# Designing a minibinder against tubulin-specific chaperone A

The binder covers a largely helical, strongly acidic surface of tubulin-specific chaperone A from *Morchella*. Glutamates and aspartates run along this patch among a few nonpolar side chains, with a lysine, a short loop and a tyrosine toward one end.

Target sequence: MLFRLTARSLLTPRAPPTRTLASTSFSGRNPVDIKVDEISEQYAIAKDELEIAVEETEKRSIYAADDRATVREELEKLENLYRDSVSTLPAEQGEEIRRRVEQRIREFRNAVQELNKADLED

Starting binder, 66 residues: QDWSEEELEELIYFLREWRRLERRLERTLGIEIDDSFLEELYDRAFEILLRRRAEREEEEEEEEEQ

This is the structural model for those sequences.
């Protein structure tokens, strides 16, 4: 029970991401907004996987270690996408991306590191 | 209607992939899907699988001691 409550408390709720009204919001594209949308989509995917891995870890599922590994893969994709987005744009635009997303990514990375402590218990 | 370990593993794999799809759909379409029946099916299939693996491991331990 504690792992499920802790993981949900550390991450945004499972509510739909507000940014994904996207198919109607693509008019007049700001490059920073495009990259932040891409990062936010990968963040949502990684967060879905983290929730699954926490659930399986709490129930001591034989799939829990695989799910924890999947979360690590999704985090790597998220961090690569973030770094690539910052390096692709002029410095001021890259800094705006960092301001908008870096804290979420750092908090997510910390949650993944905490979850990975279960590998020591398996 | 006894399911084999392999059939249970296939069912569990399908249910795990379906859960991922449901979470994606809930996120992208802004809906909430009630999947409590599928969760119960998953949990029950998982319990049965674990029991059969434990029984097989006990048989293997007996063979090794001989």
């Amino acid at each position: 029970m504690l792992f499920r409550l802790t993981a949900r408390s550390l991450l945004t709720p499972r509510a739909p991401p507000t940014r994904t009204l996207a198919s109607t919001s693509f008019s007049g594209r700001n490059p920073v907004d495009i990259k932040v949308d891409e990062i936010s989509e990968q963040y949502a995917i990684a967060k879905d996987e983290l929730e699954i891995a926490v659930e399986e870890t709490e129930k001591r599922s034989i799939y829990a270690a695989d799910d924890r590994a999947t979360v690590r893969e999704e985090l790597e994709k998220l961090e690569n996408l973030y770094r690539d987005s910052v390096s692709t744009l002029p410095a001021e635009q890259g800094e705006e991306i960092r301001r908008r997303v870096e804290q979420r990514i750092r908090e997510f990375r910390n949650a993944v590191q905490e979850l990975n402590k279960a590998d020591l218990e398996d | 209607q006894d399911w084999s370990e392999e059939e249970l593993e296939e069912l569990i794999y399908f249910l795990r992939e379906w859960r991922r799809l449901e979470r994606r759909l809930e996120r992208t379409l802004g809906i909430e899907i009630d999947d409590s029946f599928l969760e119960e099916l998953y949990d029950r299939a998982f319990e049965i699988l674990l029991r059969r693996r434990a029984e097989r491991e006990e048989e293997e331990e007996e063979e090794e001691e001989q």

The binder's first helix presents Ile12, Arg16, Arg19, Arg20, Arg23 and Arg27 to the target, and its second adds Tyr42, Asp43 and Phe46. All structures and binding effects here are computed, not measured. Each variant is made from, and compared with, the template: the best design so far.

## 1. Arg27Glu

Predicted binding is far weaker with Arg27Glu. The arginine forms salt bridges with the target's Glu41 and Asp48 and rests against Ala44, whereas the variant cannot be placed reliably. A carboxylate here probably turns attraction into repulsion.

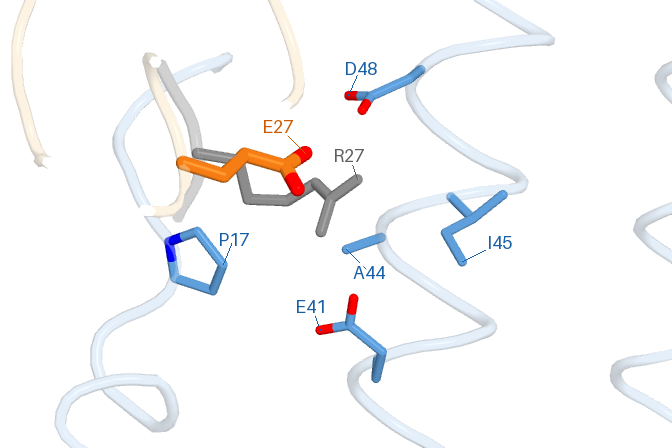
Arg27Glu overlaid on the template's pose, with the old side chain gray, the new one orange, and target residues including Glu41, Ala44 and Asp48 blue. These views use one predicted model apiece and draw its polar contacts as dashes; some don't hold up in repeat predictions, and the text doesn't count them.

## 2. Arg19Leu

The calculation strongly disfavors Arg19Leu. Arg19 lies against the target's Ile52 and pairs with Glu55 and Glu56. Leucine could supply nonpolar contact but no charge, which may be why no dependable binding mode emerges.

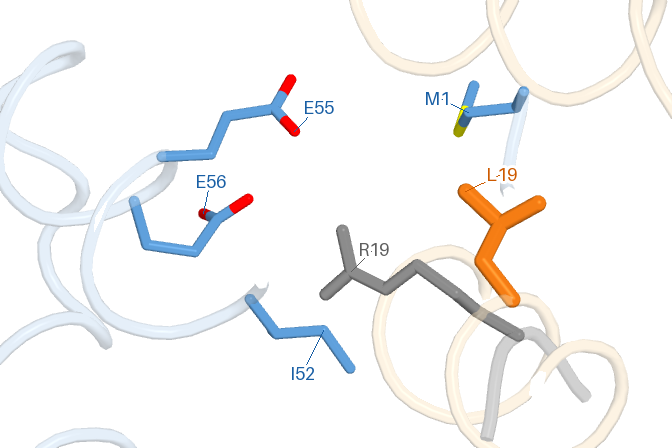
Arg19Leu with target Met1, Ile52, Glu55 and Glu56.

## 3. Asp43Val

Asp43Val is expected to hurt considerably. It removes the second helix's salt bridge to the target's Lys59, and the binder's placement becomes uncertain. That lysine appears to need a polar partner.

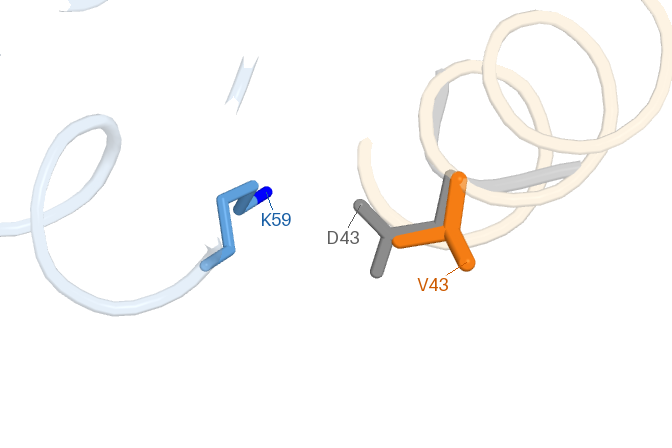
Asp43Val overlaid on the template's pose, beside target Lys59.

## 4. Leu25Arg

Leu25Arg, in the first helix, is favored by the calculation and joins the template. Neither side chain touches the target consistently, and the binder's Arg23 loses its salt bridge to target Glu51. The contacts do not explain the gain, though a less negative binder may suit this acidic surface.

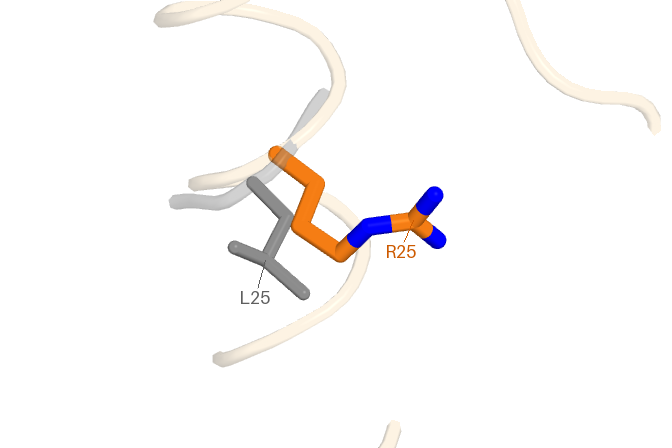
Leu25Arg, with no target residue close enough to draw.

## 5. Asp35Tyr

Asp35Tyr is far inferior by the score. Asp35 sits in the loop between the binder's helices without a steady target partner, yet the variant has no trustworthy pose. The cause may be indirect, since aspartate often stabilizes turns.

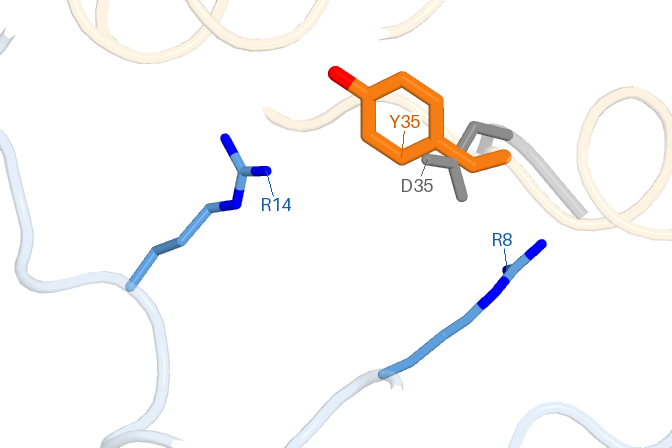
Asp35Tyr overlaid on the template's pose, with target Arg8 and Arg14.

## 6. Arg16Phe

With Arg16Phe, predicted binding is much weaker. Arg16 bridges the target's Glu56 and Asp67 while leaning on Tyr63, and without it the docking is uncertain. A phenyl ring might meet the tyrosine, but it cannot pair with the acids.

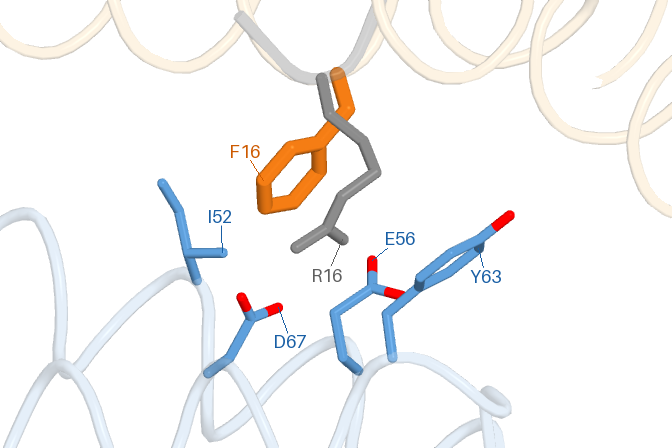
Arg16Phe overlaid on the template's pose, with target Ile52, Glu56, Tyr63 and Asp67.

## 7. Arg16Met

Arg16Met is also strongly disfavored by the calculation, and yields no reliable complex. Methionine is long and flexible like arginine but neutral, suggesting that reach alone does not satisfy the target's Glu56 and Asp67.

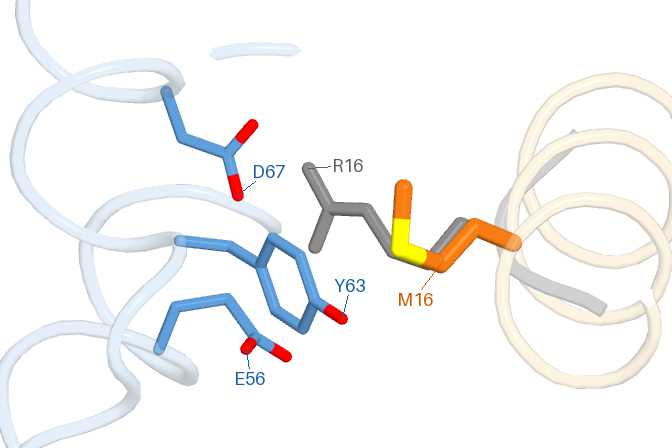
Arg16Met overlaid on the template's pose, with target Glu56, Tyr63 and Asp67.

## 8. Phe46Glu

Phe46Glu is expected to help and is carried forward. Like phenylalanine, glutamate nestles against the target's Ser61, Ile62 and Tyr63, but it adds hydrogen bonds to Ser61 and the backbone of Ile62. The binder's Leu50 now reaches Ile62 too. These gains at the target's loop seem to outweigh placing a negative charge near its Glu56.

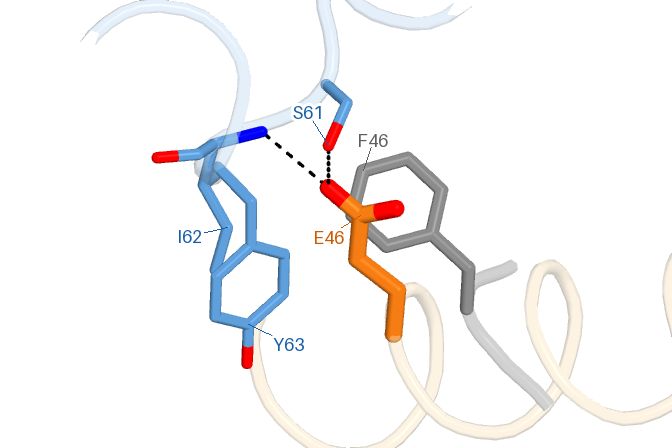
Phe46Glu with target Ser61, Ile62 and Tyr63.

## 9. Arg23Lys

By the score, Arg23Lys is far inferior. The template's arginine pairs with target Glu55, whereas lysine pairs with Glu51 and lies against Asp48 and Ile52. Elsewhere, binder Arg19 and Arg20 gain salt bridges to Glu55 and Asp67 respectively, but Arg16 loses Glu56 and Tyr42 leaves Tyr63. Charge alone seems insufficient: arginine's broad guanidinium group may keep the surrounding network in register.

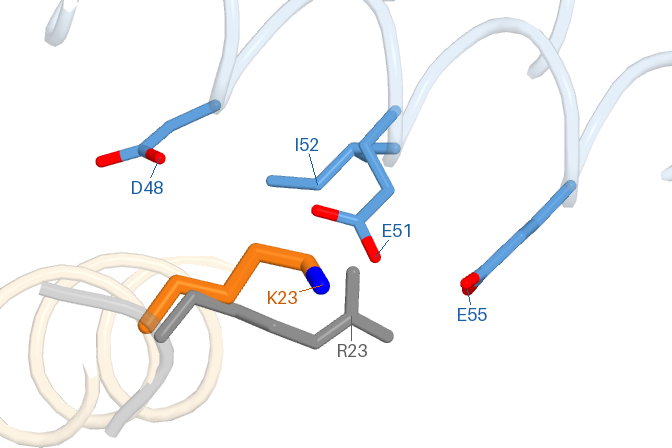
Arg23Lys with target Asp48, Glu51, Ile52 and Glu55.

## 10. Thr28Lys

Thr28Lys leaves predicted binding about the same and is not kept. This first-helix threonine has no steady partner, while lysine reaches the target's Glu41. An exposed salt bridge may barely repay the cost of shedding water and ordering a flexible side chain.

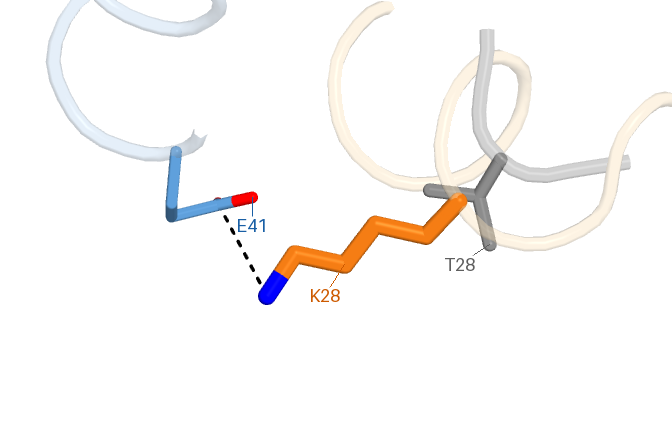
Thr28Lys with target Glu41.

## 11. Arg19Glu

Arg19Glu is expected to hurt greatly. Contacts with the target's Ile52 and Glu56 give way to a glancing touch on Phe3 as the binder shifts. Binder Arg20 gains a salt bridge to Asp67, but Arg27 and Tyr42 lose their packing against Asp48 and Tyr63 respectively. Repulsion from the acidic helix plausibly drives the move.

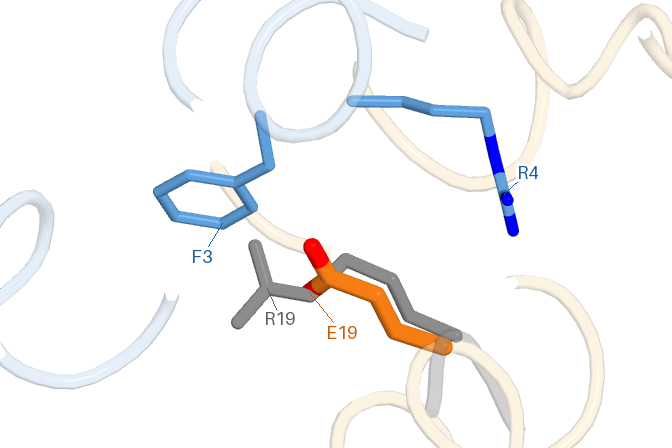
Arg19Glu with target Phe3 and Arg4, the template overlaid on the new pose.

## 12. Asp43Tyr

Predicted binding is weaker with Asp43Tyr. In place of the salt bridge to target Lys59, tyrosine lies against Glu56 and Lys59 and hydrogen-bonds to them. The binder moves, and although its Arg20 gains Asp67, Glu56 loses its salt bridge with Arg16 and its packing with Tyr42. A bulky polar group appears to be an incomplete substitute for a compact charge.

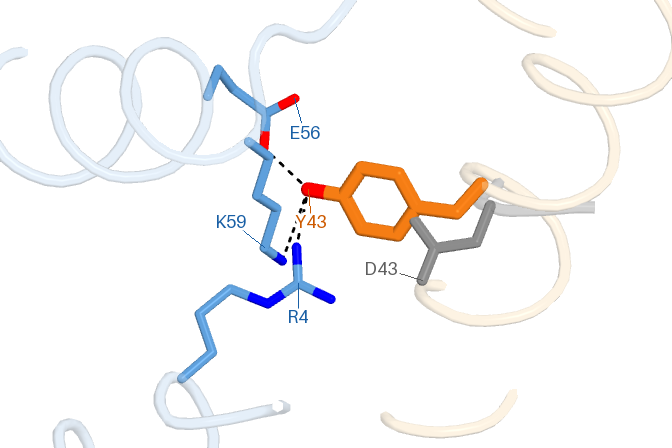
Asp43Tyr with target Arg4, Glu56 and Lys59, the template overlaid on the new pose.

## 13. Arg20Pro

The calculation heavily disfavors Arg20Pro. Arg20 lies along the target's Glu49 and forms a salt bridge with it, while the variant finds no convincing pose. Proline removes the charge and probably distorts the first helix, effects that cannot be separated here.

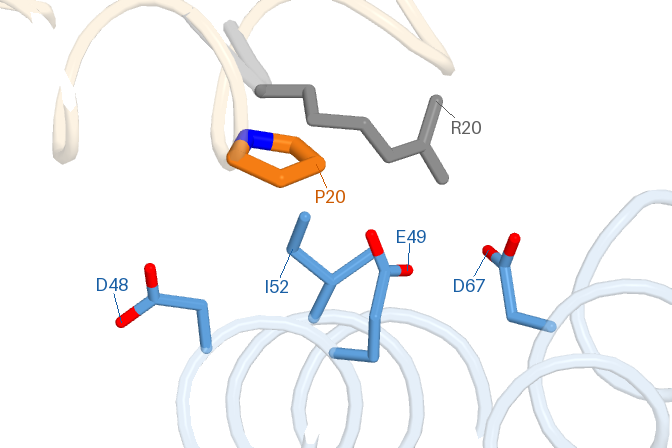
Arg20Pro overlaid on the template's pose, with target Asp48, Glu49, Ile52 and Asp67.

## 14. Leu50Val

Leu50Val is superior by the score and becomes the template. Both side chains meet the target's Ile62 from the second helix. The smaller valine may fit more comfortably, but the unchanged contacts offer no clear explanation.

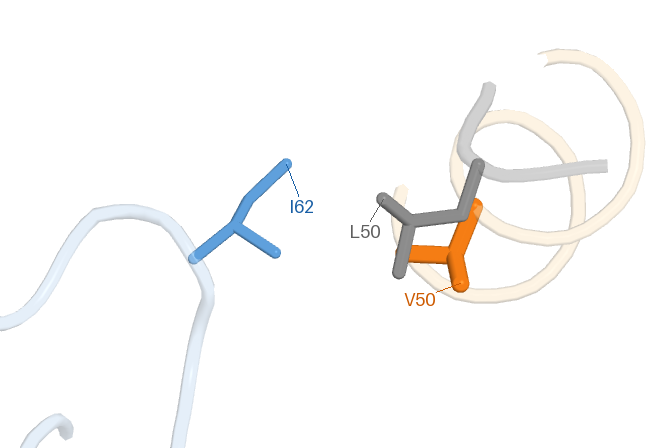
Leu50Val with target Ile62.

## 15. Glu39Lys

Glu39Lys, in the second helix, is expected to hurt. Neither residue holds a target contact. Binder Glu46 gains a salt bridge to Lys59 and Arg19 no longer sits near that like charge, but Arg16 loses Glu56. That loss may matter most, as it also accompanies Arg23Lys and Asp43Tyr.

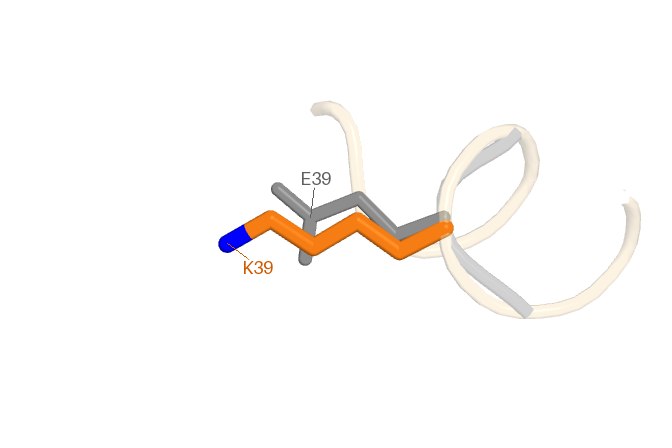
Glu39Lys, the template overlaid on the new pose, with no target residue near enough to draw.

## 16. Ala54Arg

Ala54Arg is essentially neutral by the score, so the template stands. This far along the second helix, neither side chain engages the target steadily. Added positive charge is evidently no general route to stronger predicted binding.

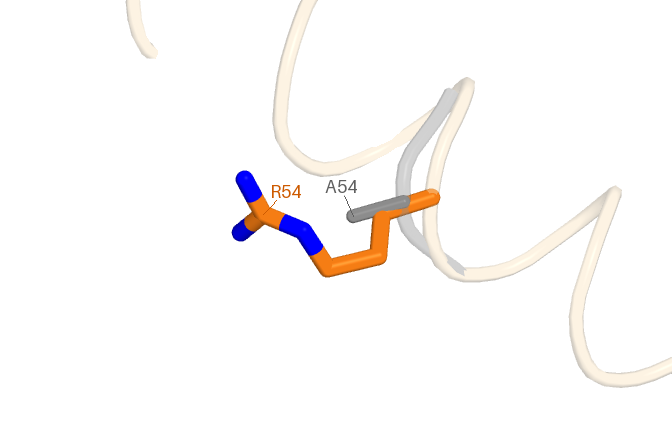
Ala54Arg, with no target residue within drawing range.

## 17. Arg16Asn

Predicted binding is far weaker for Arg16Asn, and the binder's position is unresolved. Asparagine is polar but short and uncharged, so it probably cannot span the target's Glu56 and Asp67 or cover Tyr63 as arginine does.

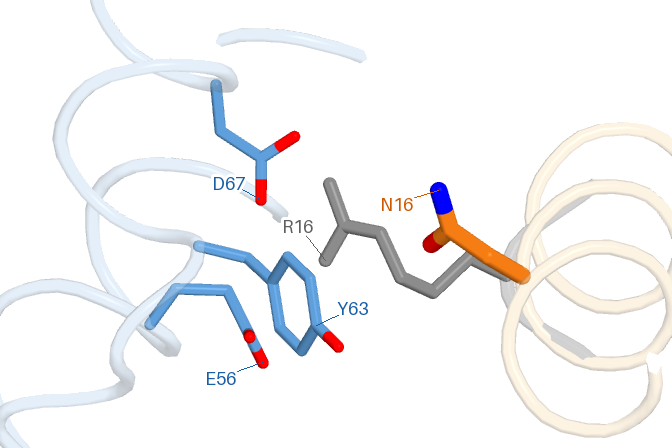
Arg16Asn overlaid on the template's pose, with target Glu56, Tyr63 and Asp67.

## 18. Arg16Glu

Arg16Glu is sharply disfavored by the calculation, with no credible docking. An acid would face the target's Glu56 and Asp67, where arginine makes salt bridges. Every replacement tried here removes the positive charge, the likely common cause.

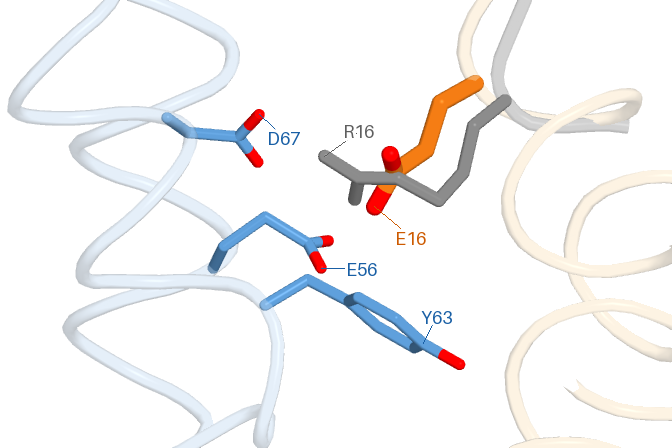
Arg16Glu overlaid on the template's pose, with target Glu56, Tyr63 and Asp67.

## What this target wants from a binder

The best design is Leu25Arg/Phe46Glu/Leu50Val, with a confidently modelled interface and far stronger predicted binding than the start.

Final sequence: QDWSEEELEELIYFLREWRRLERRRERTLGIEIDDSFLEELYDRAEEILVRRRAEREEEEEEEEEQ

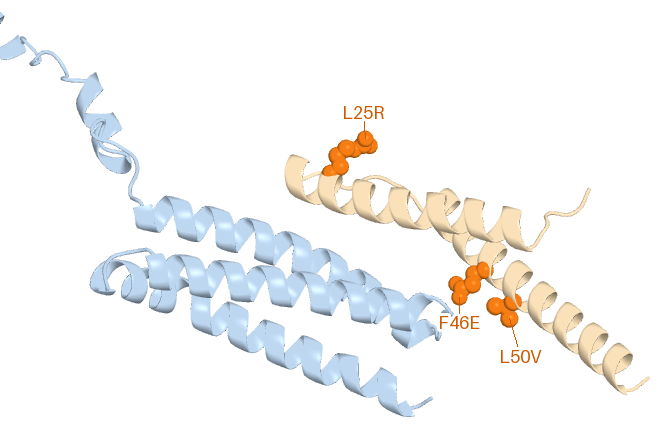
The final complex, with the target pale blue, the binder pale orange and the Leu25Arg/Phe46Glu/Leu50Val side chains as orange spheres.

The predictions favor a stripe of arginines on the binder's first helix, facing the target's acids: Arg16 with Glu56 and Asp67, Arg19 with Glu56, Arg20 with Glu49, Arg23 with Glu55, and Arg27 with Glu41 and Asp48. Arginine is also preferred to leucine at position 25, away from the interface.

On the second helix, they favor a compact acid at 43 for the target's Lys59, a hydrogen-bonding glutamate at 46 for the Ser61–Ile62 loop, and a small nonpolar side chain at 50 against Ile62. The binder's Ile12 and Tyr42 cover target Tyr63, though neither is varied here.

The predictions argue against neutralizing or reversing the arginine stripe, using lysine at 23, placing proline within the first helix, or introducing tyrosine at 35 or lysine at 39. Extra positive charge at 28 or 54 brings no expected benefit.